Q: How does a nanobody grip a largely helical surface where greasy side chains, which favor burial, lie among serines, asparagines and lysine, which need water or polar partners? That is the problem posed by the RRM domain of the putative G3BP-like protein from Schizosaccharomyces pombe.

The target sequence is: TSVFVKNIPPETSDVSLKSAMSIFGPVKAIEFARRKGTAYVDFVNHECVQLALNKKTLQINNATLNIEERRR

The starting nanobody is: QVQLVESGGGLVQAGGSLRLSCAASGRTSSIFLMAWFRRAPGKEREFVAAIFWRSGRTYYTDSVKGRFTISRDHAKNTVSLQMNSLRPEDTAVYYCAAIAYSPSRGRYLDSWGQGTRVTVSA

The two are predicted to dock like this:
Amino acid sequence: TSVFVKNIPPETSDVSLKSAMSIFGPVKAIEFARRKGTAYVDFVNHECVQLALNKKTLQINNATLNIEERRR
Amino acid sequence: QVQLVESGGGLVQAGGSLRLSCAASGRTSSIFLMAWFRRAPGKEREFVAAIFWRSGRTYYTDSVKGRFTISRDHAKNTVSLQMNSLRPEDTAVYYCAAIAYSPSRGRYLDSWGQGTRVTVSA
């Protein structure tokens, strides 16, 4: 029940990332690969995932995050 | 597609209460959820609370749980945030947000209000 998020500025705090992604529903866990600017974001249910995937992008400060299916 | 207007902000003493309201207009029938975010001076915008429009299921950030209550009124297309036991650290501009489906875009879009200022004095 997770999504893959790209284009995350390296200075983004884990708290800020969780807060931004929470608009799609409760976040269960985040695996943030700061050097790569990517994260896996695990939601509590499939509906949250579908909402995030259908939204595709999310603005956080000066960056536009890209939201994709988790392939792994 | 959806326009949002917040109201109810103001100045209140610590320990006090305030009720924010957000009116939605436009293509409101496809609203999936509505939420409140806030931005304190010099800070990033942070999530506060959300409500799934049809089910009424709610969730909150930990720092407001037990003090803030989000609710919706389907007839008025409004979402409200009842803020009790306010603290100075709750001082922020509070923004209303909505995620709604856009048939013309084939995807969900987010909409944001202009914000309403809440100041909690010691």
């Amino acid at each position: 029940t997770s999504v893959f998020v790209k284009n995350i500025p390296p200075e983004t705090s884990d708290v800020s990332l969780k807060s931004a992604m929470s608009i799609f529903g409760p976040v269960k866990a985040i695996e943030f690969a700061r050097r790569k600017g990517t994260a896996y974001v695990d939601f509590v249910n499939h509906e949250c995932v579908q909402l995030a995937l259908n939204k595709k992008t999310l603005q956080i400060n000066n960056a536009t995050l890209n939201i994709e299916e988790r392939r792994r | 597609q959806v326009q949002l207007v917040e109201s109810g902000g103001g100045l209140v003493q610590a320990g006090g209460s305030l009720r924010l309201s957000c009116a939605a207009s436009g293509r409101t029938s496809s609203i999936f959820l509505m939420a409140w975010f806030r931005r304190a001076p010099g800070k990033e915008r942070e999530f506060v609370a959300a409500i799934f429009w049809r089910s009424g299921r709610t969730y909150y950030t930990d720092s407001v749980k037990g003090r803030f209550t989000i609710s919706r009124d389907h007839a008025k297309n409004t979402v409200s945030l009842q803020m009790n036991s306010l603290r100075p650290e709750d001082t922020a501009v509070y923004y209303c947000a909505a995620i709604a489906y856009s048939p013309s875009r084939g995807r969900y879009l987010d909409s944001w209000g202009q914000g309403t200022r809440v100041t909690v004095s010691a």

A: It has to serve both chemistries. Numbering each chain sequentially, binder F32, F37 and I99 cover a hydrophobic patch of target I23, F24 and L51, while binder Y59 and D110 make polar contacts around it. All structures and binding changes here are computed predictions, not measurements.

Q: Binder R107, in CDR3, only grazes target N54, K55 and K56. Would R107V be a gain or a loss for binding?

A: A large predicted loss. The mutant cannot be placed confidently on the target, which arginine's faint contacts do not explain.

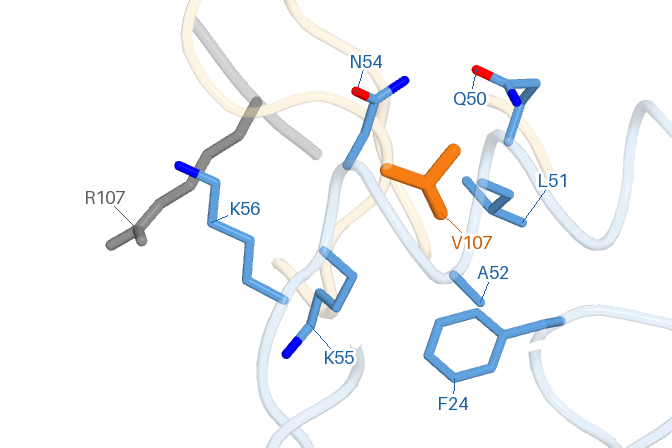
R107V is overlaid on the parent's pose near target N54, K55 and K56, with the old side chain gray, the new one orange and target residues blue. Throughout, dashed lines are the polar contacts of just the one model drawn; only those that persist from model to model count as bonds in the text.

Q: Its neighbor Y108 rests against target N54. Could Y108V weaken the interaction?

A: Unlikely; it is predicted to strengthen it, and this mutant becomes the parent sequence. Valine touches both target N54 and K55, perhaps because a compact side chain lets the loop settle closer.

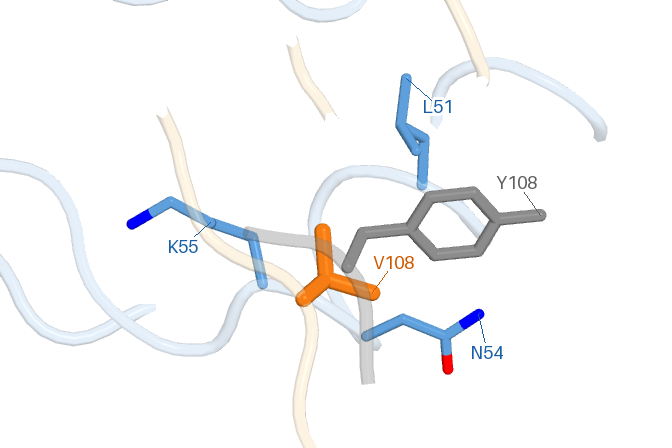
Y108V is shown with target L51, N54 and K55.

Q: In CDR1, L33 brushes target I23 and L51. Does the L33F mutant bind less or more avidly than the parent sequence?

A: Far less avidly, by prediction, with no reliable binding position. The ring may be too bulky for the space beside the hydrophobic patch.

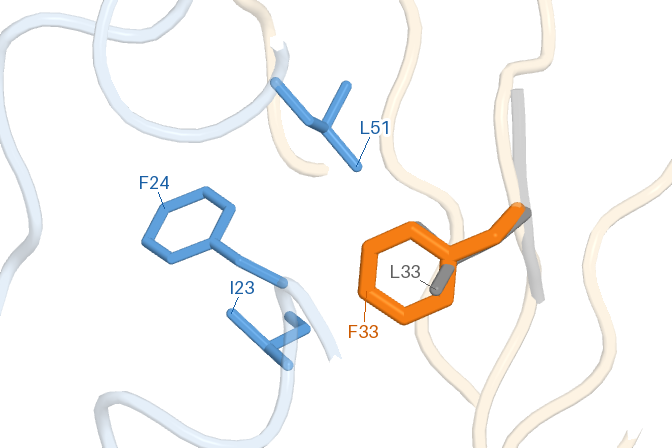
L33F is overlaid on the parent's pose near target I23, F24 and L51.

Q: Binder V108 now lies against target N54 and K55. Is binding enhanced by V108D?

A: No, predicted binding is greatly diminished. Aspartate keeps target N54 but loses the packing against K55 despite their opposite charges. Stripping water from the carboxylate probably costs more than it returns.

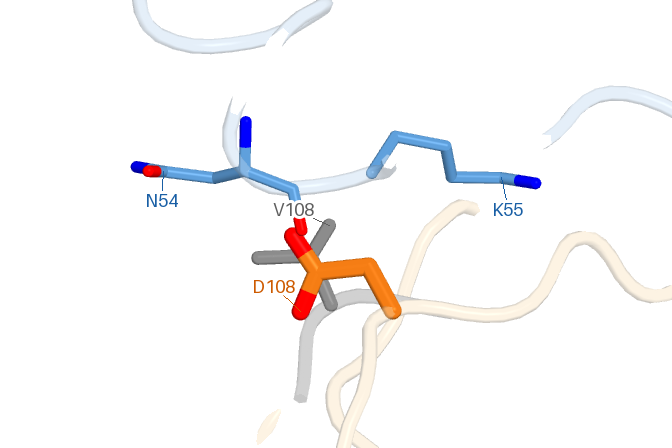
V108D is shown with target N54 and K55.

Q: Y59, in CDR2, hydrogen-bonds to the backbone of target S22, I23 and G25, and lies over G25 and P26. Would Y59N be a gain or a loss?

A: A large computed loss, leaving the docking uncertain. Asparagine is probably too short to reach that backbone, and it has no ring to cover the loop.

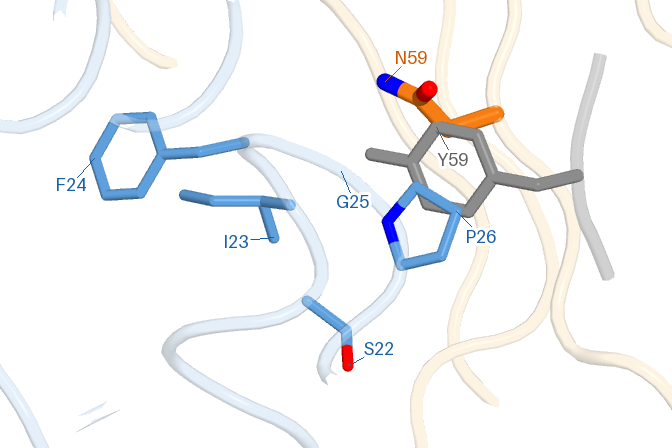
Y59N is shown with target S22 through P26.

Q: Also in CDR2, F52 leans on target E47. Could F52R weaken the interaction?

A: Yes, it is predicted to weaken it severely. No dependable arrangement emerges, suggesting that a positive charge near the glutamate cannot replace the aromatic ring.

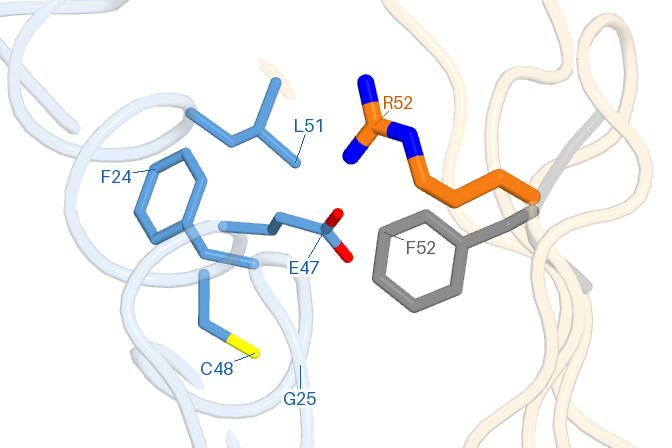
F52R is shown with target F24, G25, E47, C48 and L51.

Q: I99, in CDR3, sits against target I23 and L51. Does I99P bind less or more avidly?

A: Much less avidly in the model. Proline retains target I23 but gives up L51, and its constrained backbone may also distort CDR3.

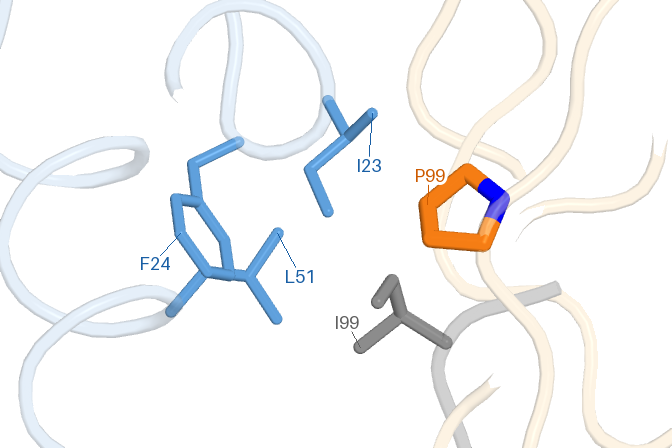
I99P is shown with target I23, F24 and L51.

Q: R57, in CDR2, scarcely reaches target E47. Is binding enhanced by R57W?

A: No, predicted binding is essentially unaltered, so the parent sequence stays. Tryptophan meets target P26 and binder L33 meets target I23, but binder F52 leaves target E47. These changes may cancel.

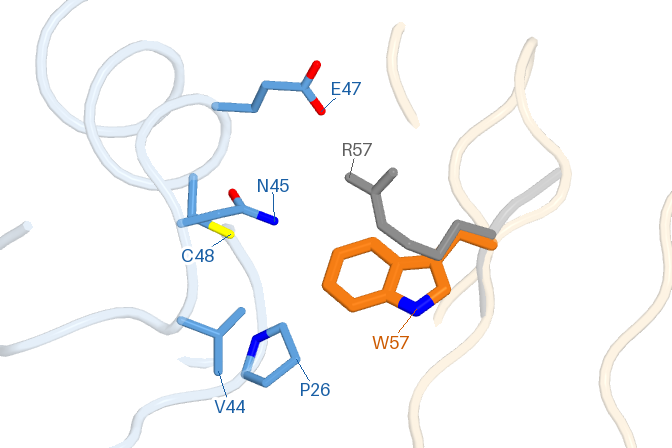
R57W is shown with target P26, V44, N45 and E47.

Q: F32, in CDR1, presses on target L51. Would F32L be a gain or a loss?

A: A predicted gain, and it joins Y108V in the parent sequence. Leucine only skims target L51, while binder R107 gains a hydrogen bond to the backbone of target K55. The benefit may therefore be indirect, through a shift in the loops.

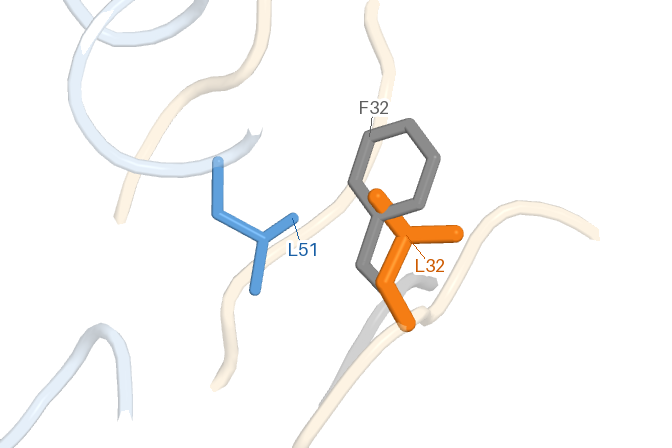
F32L is shown with target L51.

Q: Binder R107 makes that bond while lying near the like charge of target K55. Could R107S weaken the interaction?

A: Yes, that is the prediction. Serine relieves the repulsion but loses the bond and hardly touches target N54. Arginine's reach seems worth the unfavorable pairing of charges.

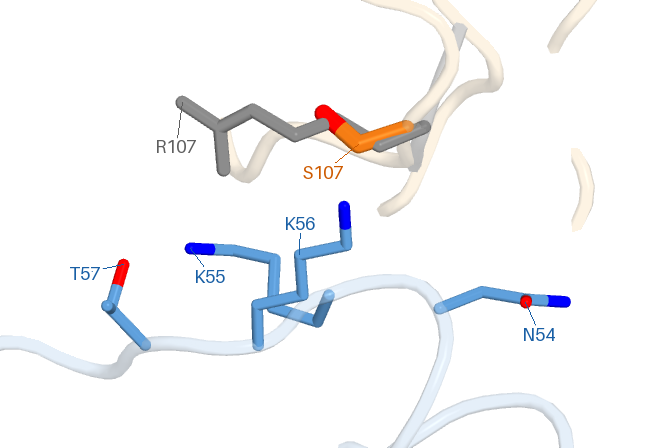
R107S is shown with target N54 through T57.

Q: Binder L33 still makes only glancing contact with target I23 and L51. Does L33I bind less or more avidly?

A: More avidly, by prediction, and the substitution is carried forward. Isoleucine nestles against target F24 and L51, binder F52 picks up target P26, and binder I99 picks up target F24. Binder R107 loses its bond to target K55, and binder V108 its backbone-to-backbone bond with target N54. Branching nearer the backbone apparently fits this patch better than leucine's shape or phenylalanine's bulk.

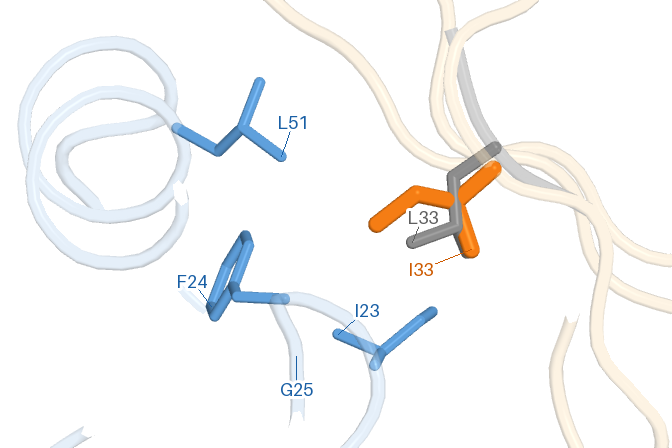
L33I is shown with target I23, F24, G25 and L51.

Q: In this parent sequence, V108 contacts target N54 and K55 and still has a backbone hydrogen bond to N54. Is binding enhanced by the reversion V108Y?

A: No, modelled binding is diminished. Tyrosine touches target L51, N54 and K55 and bonds backbone to backbone with N54, while binder Y59 adds a bond to target I23. However, binder F52 comes off target P26, and framework W112 off target I23. The larger ring may gain local contact at the expense of the overall fit.

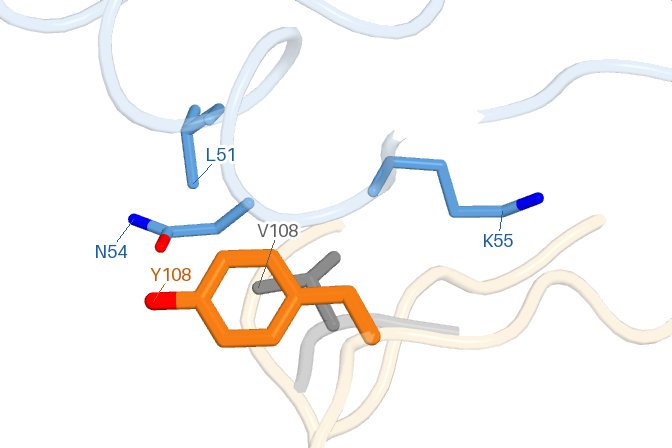
V108Y is shown with target L51, N54 and K55.

Q: From the same valine against target N54 and K55, would V108E be a gain or a loss?

A: A predicted loss. Glutamate still packs against both but lacks the hydrogen bond. Binder L32 gains target L51, binder F52 moves from target P26 to E47, and binder I99 and W112 lose target F24 and I23, respectively. As with aspartate, an acid seems poorly suited here.

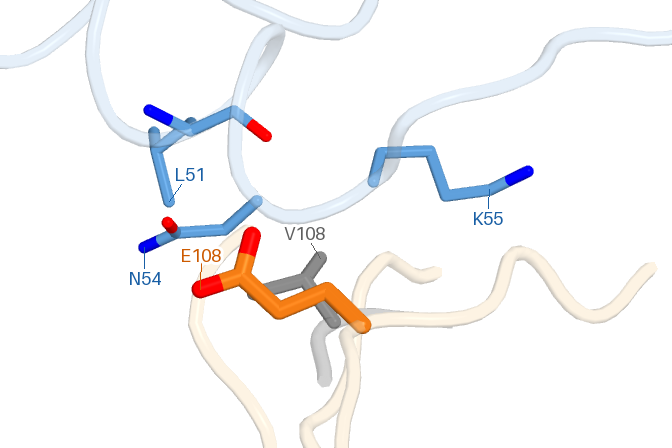
V108E is shown with target L51, N54 and K55.

Q: L109, in CDR3, just brushes target K55. Could L109W weaken the interaction?

A: Unlikely; it is expected to stay similar, and the substitution is not kept. Tryptophan also makes little contact with target K55, suggesting a peripheral position. Binder R107 settles against target N54 and K56 without evident benefit.

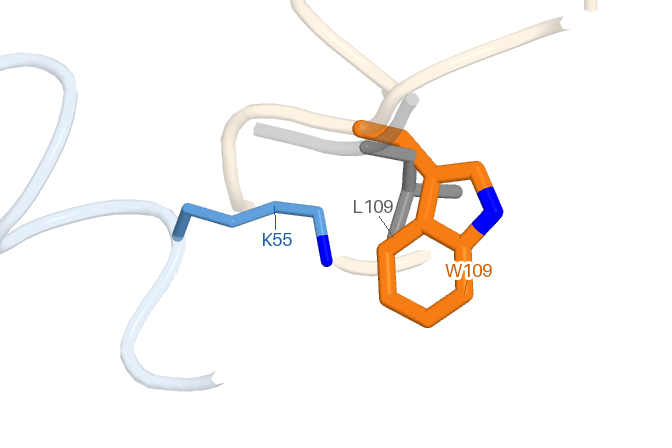
L109W is shown with target K55.

Q: Binder Y59 now bonds to the backbone of target S22 and G25 and covers G25 and P26. Does Y59W bind less or more avidly?

A: About equally avidly in the model, so tyrosine stays. Tryptophan preserves the packing and the bond to target S22. The bond to G25 appears dispensable when an aromatic ring remains.

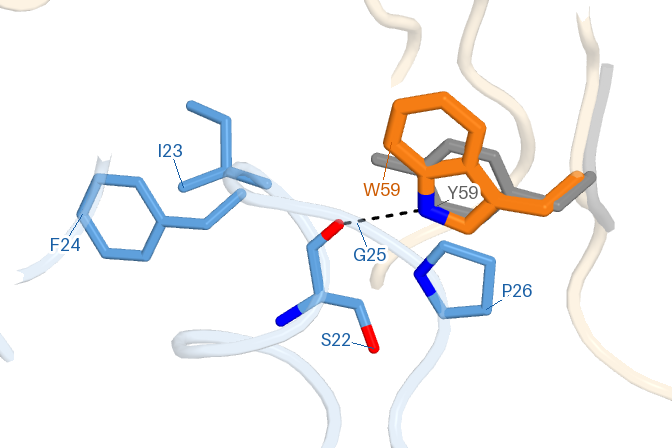
Y59W is shown with target S22 through P26.

Q: Starting from those same tyrosine contacts, is binding enhanced by Y59R?

A: No, predicted binding falls sharply. Arginine also bonds to target S22 and covers G25 and P26, and binder E44 gains packing against target S16. Yet binder F52, I99 and W112 lose target P26, F24 and I23, respectively. A flexible, charged chain may not support the surrounding interface as a ring does.

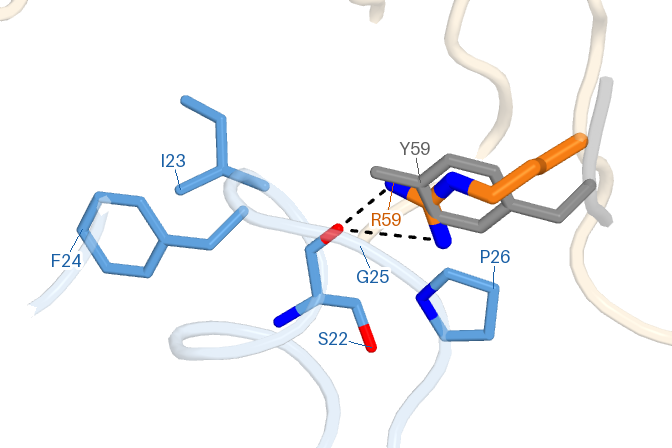
Y59R is shown with target S22 through P26.

Q: Binder R107 is back to grazing target N54 and K55. Would R107W be a gain or a loss?

A: A large predicted loss, with no trustworthy placement. The contacts offer no explanation, but valine, serine and tryptophan all fare worse, so the loop may need arginine's length and charge.

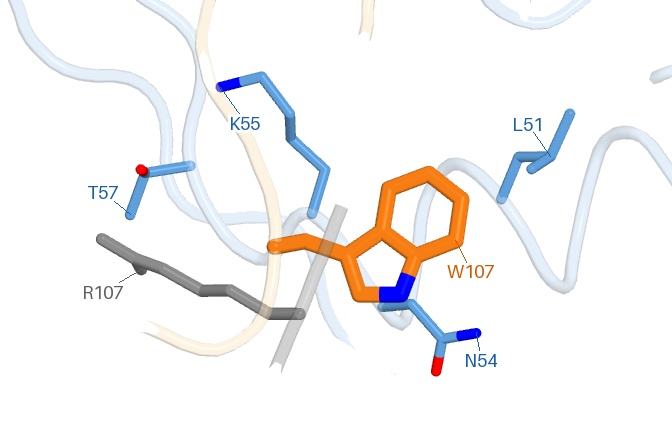
R107W is shown with target L51, N54, K55 and T57.

Q: G106, in CDR3, has only marginal contact with target N54. Could G106R weaken the interaction?

A: Unlikely; computed binding stays similar, and glycine is retained. Arginine's contact with target N54 is just as marginal, so it probably points into solvent.

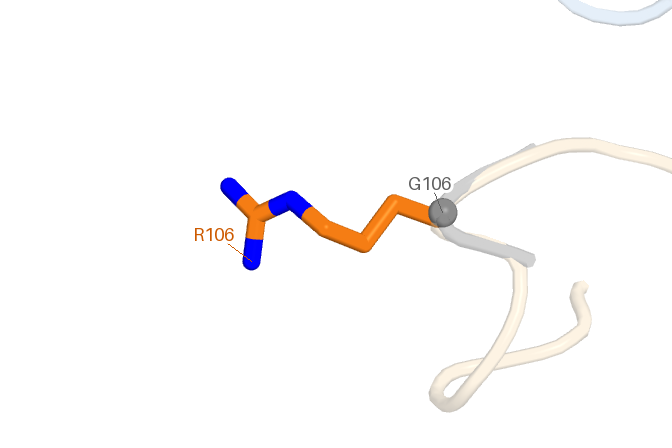
G106R is shown with no target residue close enough to draw.

Q: A97, at the base of CDR3, lightly touches target I23. Does A97L bind less or more avidly?

A: Far less avidly, by prediction. Leucine does press on target I23, and binder L32 and F52 gain target L51 and E47, respectively. But binder W112 loses target I23 and binder I99 loses target F24, so the added bulk likely crowds out its neighbors.

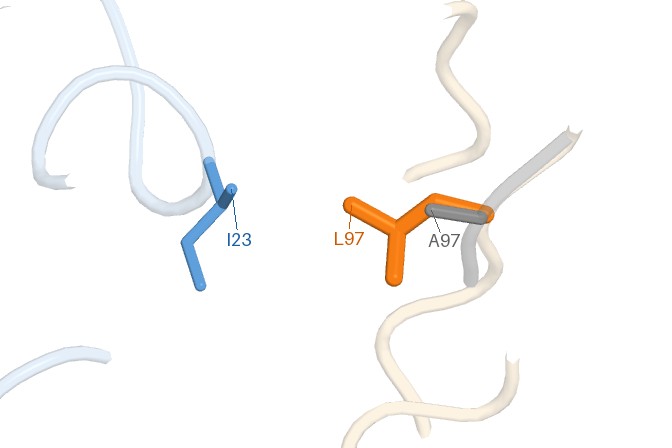
A97L is shown with target I23.

Q: Which design comes out best overall?

A: The F32L/L33I/Y108V mutant, which is predicted to bind far better than the starting nanobody.

Its sequence is: QVQLVESGGGLVQAGGSLRLSCAASGRTSSILIMAWFRRAPGKEREFVAAIFWRSGRTYYTDSVKGRFTISRDHAKNTVSLQMNSLRPEDTAVYYCAAIAYSPSRGRVLDSWGQGTRVTVSA

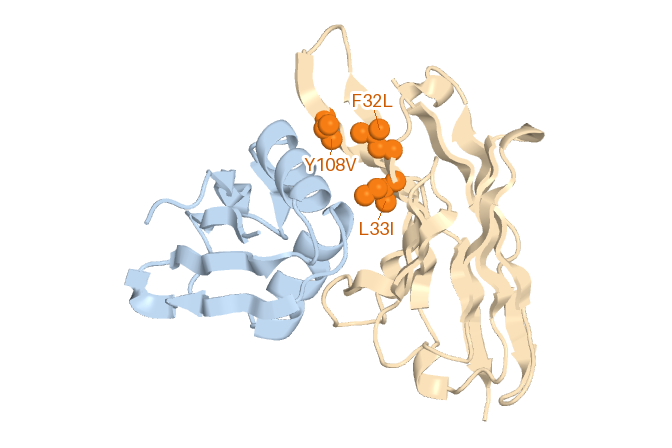
The whole final complex is shown with the target pale blue, the binder pale orange and the F32L/L33I/Y108V side chains as orange spheres.

Q: What does this target want from a binder?

A: The predictions favor closely fitted hydrophobic cover for target I23, F24 and L51, supplied by binder I33, F37, I99 and W112, with leucine over phenylalanine at 32 and a small residue at 97. At the target's G25 and P26 loop, they favor aromatic rings: binder F52, and tyrosine or tryptophan at 59 to bond with the backbone as well.

Beside target N54 and K55, they favor a compact valine at binder 108 and arginine at 107. Binder D110 forms a salt bridge with target K55, and framework E44 and F47 hydrogen-bond to target S16 and S19, though no mutant tests these.

On the binder, the predictions disfavor extra bulk at 33 or 97, proline at 99, arginine at 52 or 59, asparagine at 59, and acids or tyrosine at 108. Positions 57, 106 and 109 tolerate the larger residues tried without benefiting. Overall, they favor side chains that fit without displacing their neighbors from the hydrophobic patch.